# Side-chain chemistry of a minibinder against ribosomal protein bL9

Exposed backbone needs hydrogen-bond partners at the right distance and angle, while aromatic rings offer broad faces for nonpolar contact. The site considered here, on large ribosomal subunit protein bL9, presents both close together, and a 90-residue minibinder has to meet them from two of its helices. All structures and binding effects below are computed rather than measured, so they may be mistaken.

Target sequence: MKVLFVKEVQGTAKAGDVKEVSPGYARNYLLPKRLAVVADDRAVEQIKQREEANRRRVEKALTEAREAAARLKKLTVTIYAKTGEGGRLFGSVTNADIATQLKREAGLDIDKRKIEVEPPIKSLGPHEVTVQLHTEVTETLRVVVAAQ

Starting binder sequence: SNMTEGEELERLAELYEELVRELGDDEVSREFLRRFREKYERARREGMTRRNREELHKLLGSYNQYFFDKGRLSDRLDDIFVEAIIIVDQ

In silico complex, binder last:
Amino acid sequence: MKVLFVKEVQGTAKAGDVKEVSPGYARNYLLPKRLAVVADDRAVEQIKQREEANRRRVEKALTEAREAAARLKKLTVTIYAKTGEGGRLFGSVTNADIATQLKREAGLDIDKRKIEVEPPIKSLGPHEVTVQLHTEVTETLRVVVAAQ
Amino acid sequence: SNMTEGEELERLAELYEELVRELGDDEVSREFLRRFREKYERARREGMTRRNREELHKLLGSYNQYFFDKGRLSDRLDDIFVEAIIIVDQ
Repeated sequence: MKVLFVKEVQGTAKAGDVKEVSPGYARNYLLPKRLAVVADDRAVEQIKQREEANRRRVEKALTEAREAAARLKKLTVTIYAKTGEGGRLFGSVTNADIATQLKREAGLDIDKRKIEVEPPIKSLGPHEVTVQLHTEVTETLRVVVAAQ
Repeated sequence: SNMTEGEELERLAELYEELVRELGDDEVSREFLRRFREKYERARREGMTRRNREELHKLLGSYNQYFFDKGRLSDRLDDIFVEAIIIVDQ
């Protein structure tokens, strides 16, 4: 009898294993104790398809993050701000300001919490910020602050 | 059902004798019987502790699978293994 183990059975199988076992072992111990379920080729194929779909989703997310990083590397975002003397801003350019402008200029919908502004932007001219697009993908974005 | 430790050990001794009658005289069968007797004797001295149940269960499960995979597990032999497994997993 072919079974899918849902729990580890020491000496026999790990959780997730598909194995041929004796009919007595399956019917009188494994199945009643809910250590395994009856597996057929259709059930095994469904599990394989779910694993492949999940893998594709993870790969797609990483690929999309890398593509966004490549776009950010070539982009310069311009933010207009009011200044006092010497080109100092009355406030600072926030991660929210940058996220808004990214959506307007490039159609990139980036969570402001993933934009790190360090050091704070308090003057006119060029600056760089860090954008975390994925756990493994980080890119710098050029920000130019211009007088209003 | 609800067996006492004494009843469990008595039944396991009977199942051991049935295994002796059902298994051949090959090296693997002799090694299994030696290991089962050793663990049974330990359980008799110490009781059916969690450790002793787990060691007996692992041994019985692994050899049931081995004999099945080799085409050497008759229906009778399978029944003996499974009864022993159920007892030790109580």

Binder helix 3 runs past target loop residues Q10 and G11 and the segment from E20 to S22, and also reaches target Y29. Binder helix 4 faces target S22, G24, Y25 and Y29. Each step makes one mutation in the running best, initially the starting design, and is compared with it.

## 1. I85L

With I85L in helix 4, the binder is predicted to bind more weakly, so isoleucine stays. Both isomers rest against target Y25 and Y29, although binder H57 stops packing against Y29 in the variant. Moving the side-chain branch outward may alter the fit around the tyrosines.

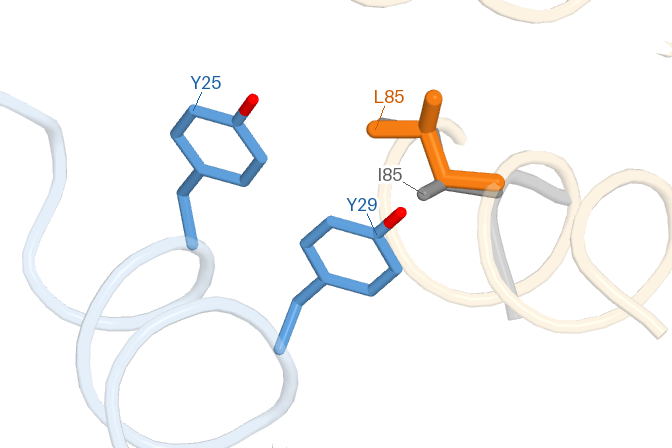
I85L beside target Y25 and Y29, with the old side chain in gray, the new one in orange and target residues in blue. Here and below, any dashes link polar atoms that lie close in one sampled model; the text goes by what most predictions agree on, which may be fewer bonds.

## 2. E54R

E54R in helix 3 leaves predicted binding about the same. The glutamate has no persistent partner on the target, whereas the longer arginine reaches target Q10. Neither the added contact nor the reversed charge brings an evident benefit, and the mutation is not kept.

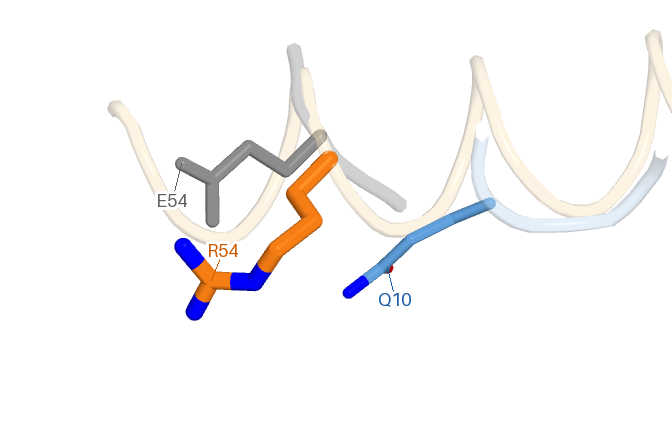
E54R with target Q10.

## 3. D78I

The helix 4 mutation D78I is predicted to make the design bind far more weakly and is discarded. Aspartate hydrogen-bonds to target S22 and the backbone of target G24, which a hydrocarbon side chain cannot do. That loss is a plausible cause, but the variant cannot be placed reliably on the target, so its contacts are unknown.

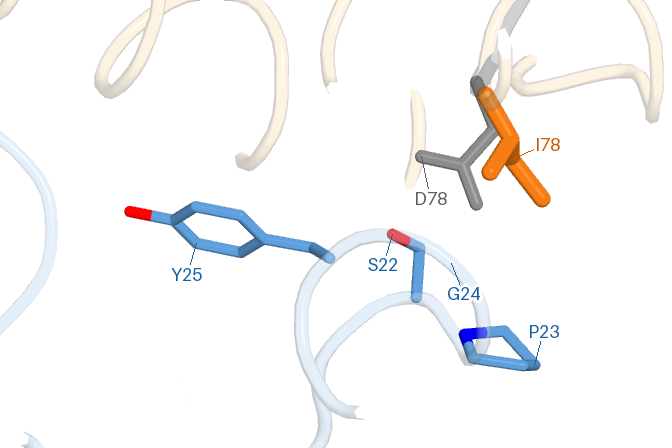
D78I, laid onto the earlier design's pose, with target S22, P23, G24 and Y25.

## 4. H57M

Carrying H57M in helix 3, the binder is predicted to bind more tightly. Histidine packs against target Y29 and hydrogen-bonds to it, while methionine only grazes target Q10 and Y29. The contacts do not explain the gain, though methionine may be less costly to withdraw from water. The H57M design becomes the running best.

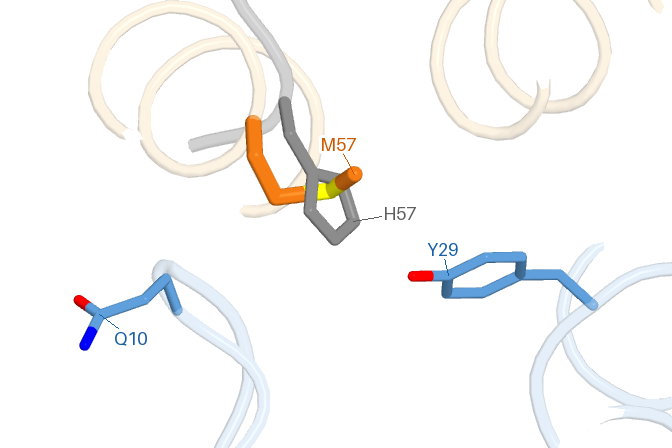
H57M with target Q10 and Y29.

## 5. S62E

Predicted binding hardly moves with S62E in helix 3. Either residue lies against target G11 and forms a backbone-to-backbone hydrogen bond with it. A main-chain bond needs no particular side chain, which probably explains the tolerance. Serine is retained.

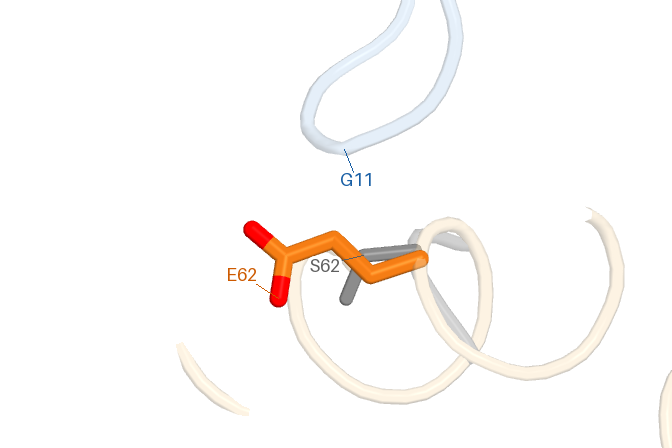
S62E next to target G11.

## 6. Q65W

The Q65W variant, altered in helix 3, is predicted to bind far more weakly and is dropped. Glutamine hydrogen-bonds to the backbone of target E20, in a strand. With tryptophan, no dependable binding arrangement emerges, so it is only an inference that the bulky indole fits poorly where a slender amide sits.

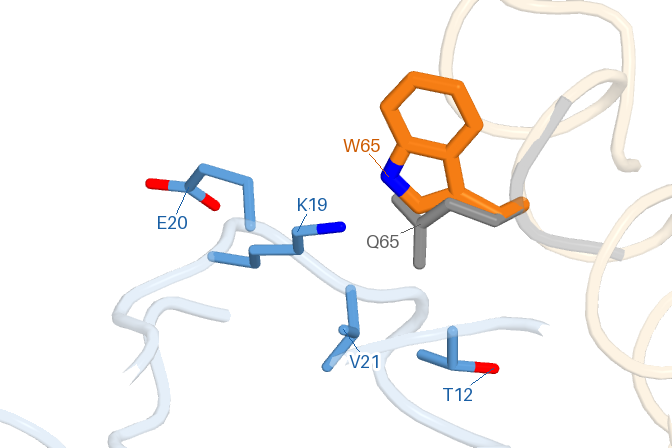
Q65W with target T12, K19, E20 and V21.

## 7. F68N

F68N in helix 3 makes no appreciable difference to predicted binding. Phenylalanine spreads across target E20, V21 and S22. Asparagine keeps the S22 contact and hydrogen-bonds to the E20 backbone, so a polar interaction may compensate for the lost ring. The running best keeps F68.

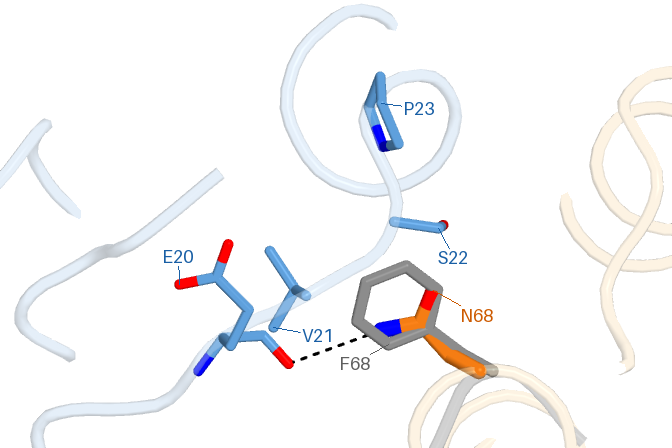
F68N alongside target E20, V21, S22 and P23.

## 8. G61P

With G61P in helix 3, the design is predicted to bind about as tightly as before, and glycine stays. Glycine brushes target G11, T12 and Y25, whereas proline settles against Y25. Binder N64 gains a hydrogen bond to target S22, and binder Q65 and V82 gain packing against target K19 and G24, respectively. Binder S62, however, loses both its backbone bond and its packing with target G11. These changes appear to cancel.

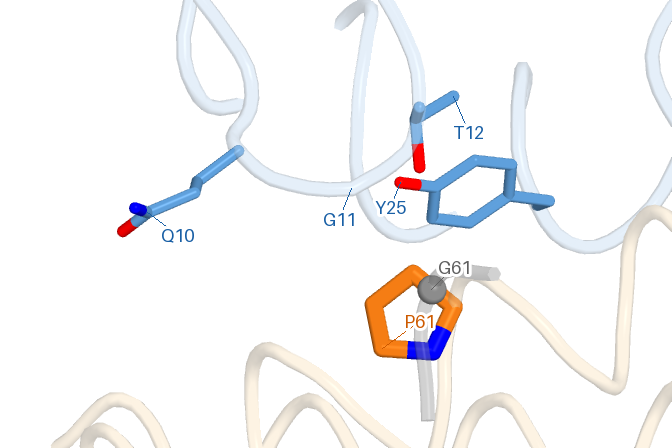
G61P with target Q10, G11, T12 and Y25.

## 9. M57F

M57F in helix 3 leaves predicted affinity essentially unchanged. Where methionine only skims target Q10 and Y29, phenylalanine packs against target V9 and Y29. Fuller nonpolar contact at this position is apparently not enough to improve the design, so methionine is carried forward.

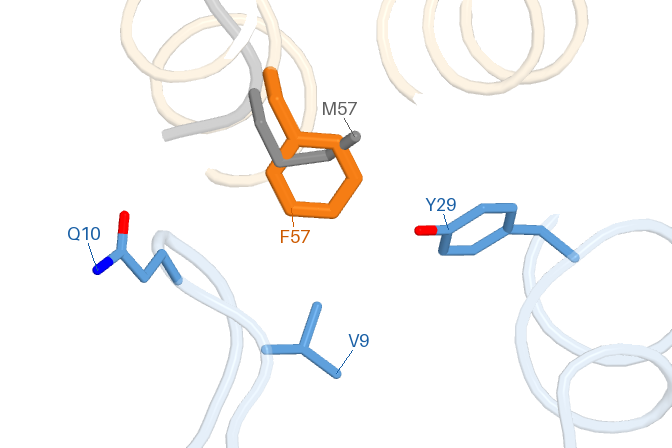
M57F near target V9, Q10 and Y29.

## 10. D89E

After D89E in helix 4, the binder is predicted to bind more weakly. Aspartate both touches target Y29 and hydrogen-bonds to it, while glutamate preserves only the packing. The charge is the same, which suggests that the extra methylene moves the carboxylate out of position for the tyrosine hydroxyl. D89 is retained.

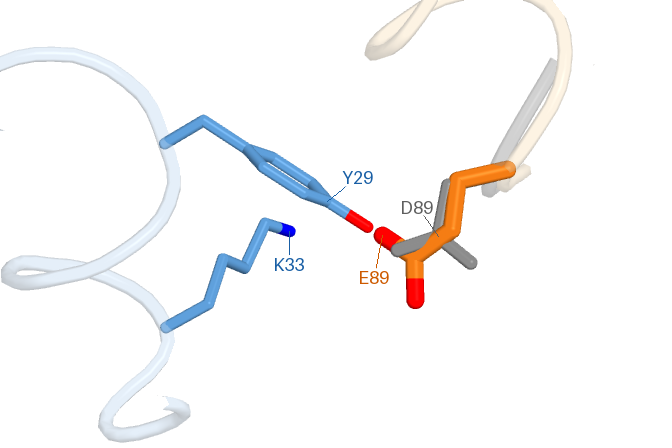
D89E with target Y29 and K33.

## 11. D78E

D78E in helix 4 gives a design that is predicted to bind more tightly. Glutamate preserves the hydrogen bonds to target S22 and the G24 backbone, still lies against G24, and adds packing with S22. The longer side chain may let the carboxylate sit more comfortably at the start of the target helix, where backbone amides typically lack partners. The running best is now H57M+D78E.

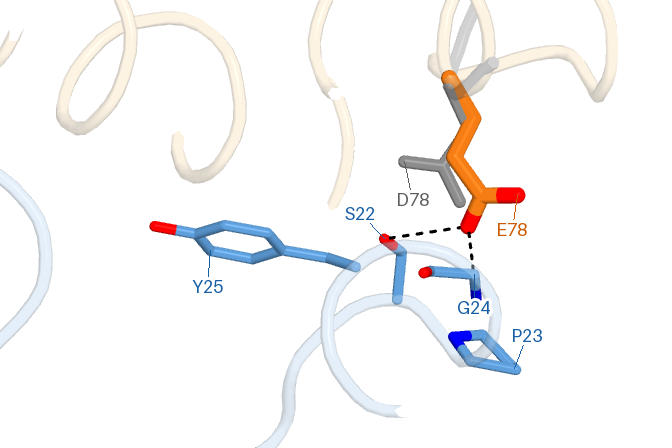
D78E with target S22, P23, G24 and Y25.

## 12. N64I

The binder is predicted to bind more tightly with N64I in helix 3. Asparagine makes only glancing contact with target S22 and Y25, whereas isoleucine packs against Y25, plausibly giving the ring a better nonpolar partner. Binder M57 also settles onto target Y29, and the backbone of binder G61 hydrogen-bonds to target T12. In exchange, binder S62 loses its backbone bond to target G11, and binder D89 loses a salt bridge to target K33. H57M+N64I+D78E becomes the running best.

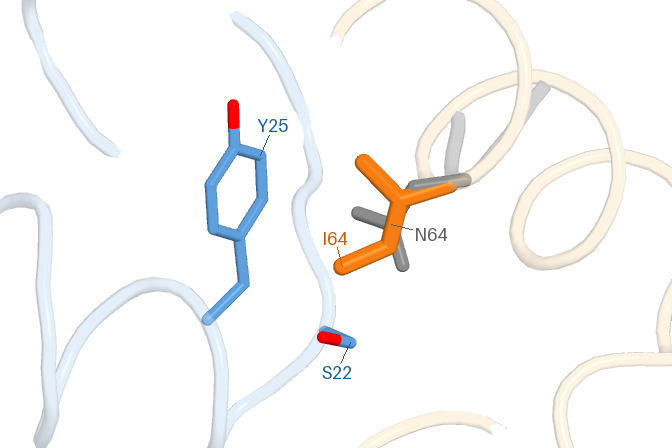
N64I beside target S22 and Y25.

## 13. Q65K

With Q65K in helix 3, the design is predicted to bind more weakly, and glutamine stays. Lysine still hydrogen-bonds to the backbone of target E20 and adds contact with target K19. The backbone bond alone is therefore not sufficient, and bringing two positive side chains together may carry a cost.

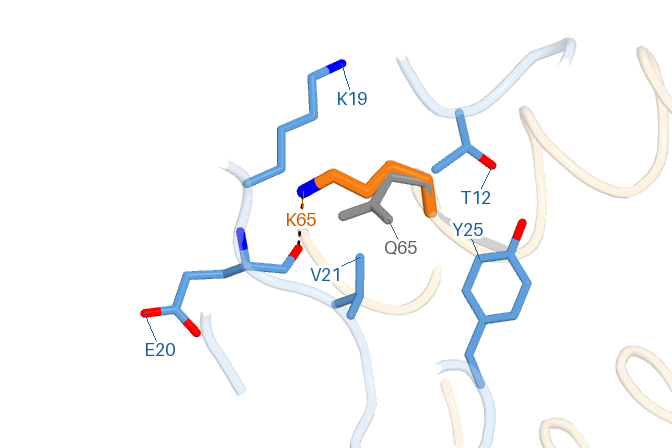
Q65K with target T12, K19, E20, V21 and Y25.

## 14. Q65R

Q65R, at the same position, yields a variant predicted to bind far more weakly. Arginine gives up the bond to the target E20 backbone, instead lying against target T12 and bonding to its backbone. Its positive charge sits near target K19, and binder M57 loses its packing against target Y29. Repulsion and the lost contacts probably both contribute, and the mutation is rejected.

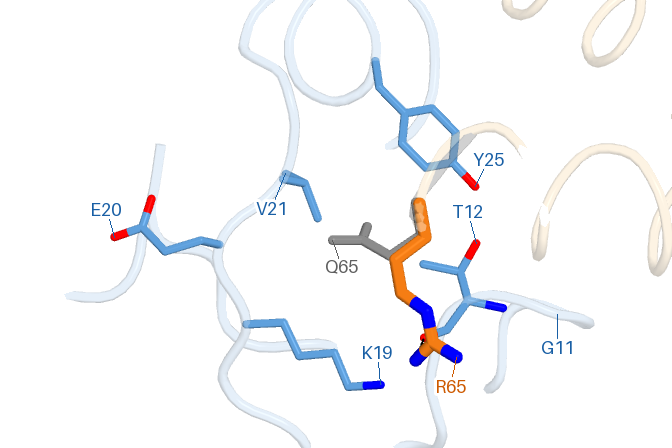
Q65R among target G11, T12, K19, E20, V21 and Y25.

## 15. E54D

No clear change in predicted binding follows from E54D in helix 3. Glutamate just reaches target Q10 in the running best, and the shorter aspartate has no lasting target contact. Together with E54R, this suggests a peripheral position. E54 is kept.

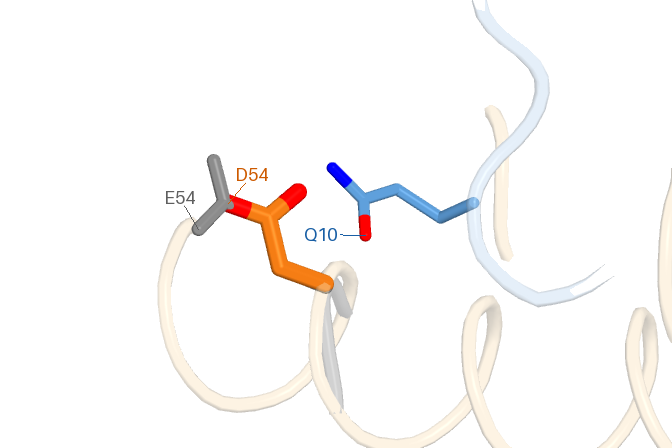
E54D with target Q10.

## 16. K58N

The K58N variant, changed in helix 3, is predicted to bind about as well as the running best and is not adopted. Lysine lightly touches target Q10 and G11, while asparagine hydrogen-bonds to the G11 backbone. The new bond may do little more than replace one with water.

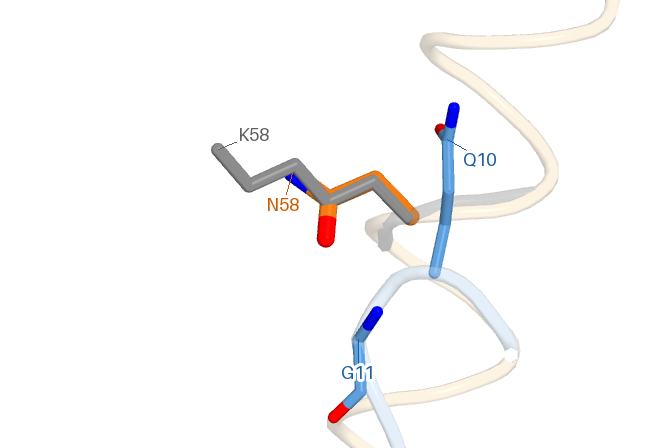
K58N next to target Q10 and G11.

## 17. I85P

With I85P in helix 4, the binder is predicted to bind far more weakly. Isoleucine spans target Y25 and Y29, but proline reaches only Y29. Binder V82 also loses its packing with Y25, as do binder M57 and D89 with Y29. New contacts from binder K58 to target Q10 and from binder I86 to target Y29 do not compensate. Proline lacks a backbone amide hydrogen and may distort the helix, so disturbing its neighbors. I85 stays.

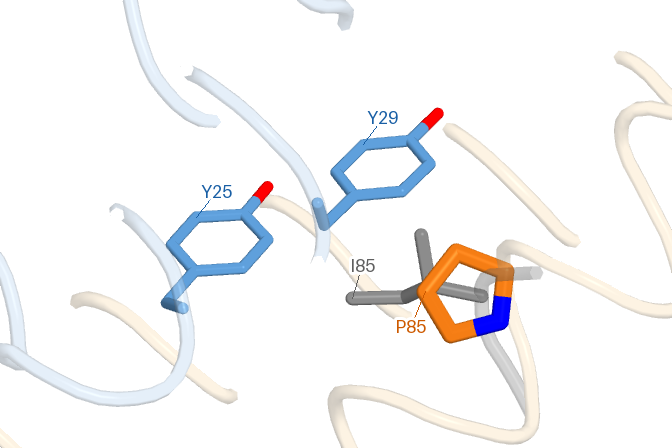
I85P with target Y25 and Y29.

## 18. Q65H

Q65H in helix 3 produces a design predicted to bind more weakly, and it is not kept. Histidine only grazes target K19 and E20, without glutamine's bond to the E20 backbone. Binder E54 gains packing against target Q10, and binder S62 recovers its backbone bond with target G11, but these seem not to offset the loss. The rigid imidazole may be unable to reproduce the amide's geometry.

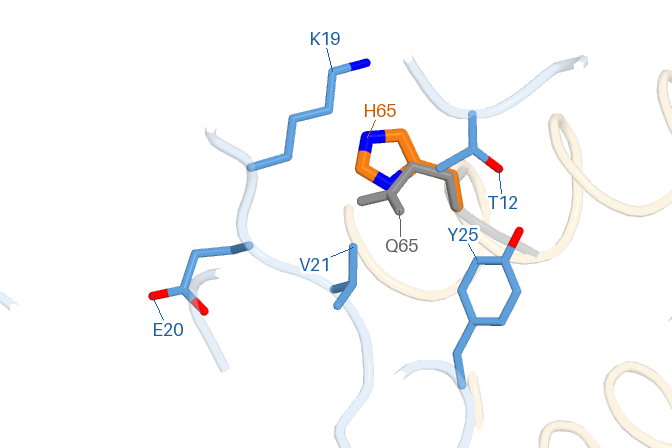
Q65H with target T12, K19, E20, V21 and Y25.

## The final design and what the predictions favor

The best design overall is H57M+N64I+D78E. It is predicted to bind far more tightly than the starting design, and its interface is modelled with confidence.

Final binder sequence: SNMTEGEELERLAELYEELVRELGDDEVSREFLRRFREKYERARREGMTRRNREELMKLLGSYIQYFFDKGRLSDRLEDIFVEAIIIVDQ

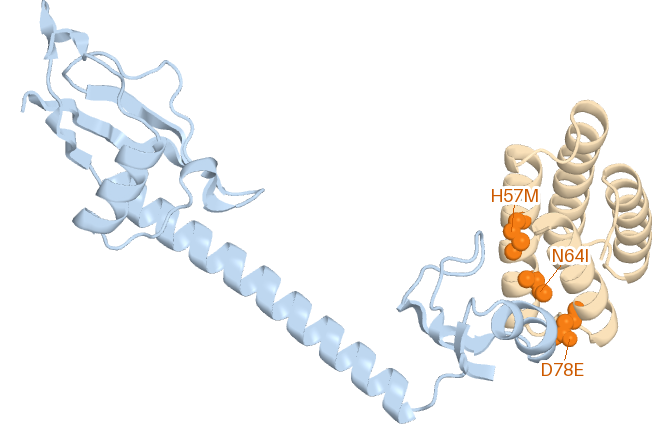
The whole final complex, with the target in pale blue, the binder in pale orange and the side chains changed by H57M+N64I+D78E as orange spheres.

The predictions favor nonpolar cover for target Y25 and Y29. Binder I64 and V82 meet Y25, binder M57 meets Y29, and binder I85 bridges the two. Isoleucine is preferred to asparagine at position 64, and to leucine and especially proline at position 85. At position 57, methionine is preferred to histidine, and phenylalanine serves about as well as methionine.

Around this patch, the predictions favor closely fitted polar groups. Binder position 78 calls for a carboxylate facing target S22 and the G24 backbone, with glutamate ahead of aspartate and isoleucine far behind. Binder position 89 prefers the shorter aspartate, which hydrogen-bonds to target Y29. At binder position 65, neutral glutamine bonded to the target E20 backbone outperforms every replacement tried, so rings and positive charges are best avoided there, close to target K19.

Binder positions 54, 58, 61, 62 and 68 tolerate the mutations tried without a predicted gain, even where new contacts form. Overall, the predictions favor a binder that covers the two tyrosines, offers a neutral amide to the strand backbone, and matches the length of each anchoring acid to its partner.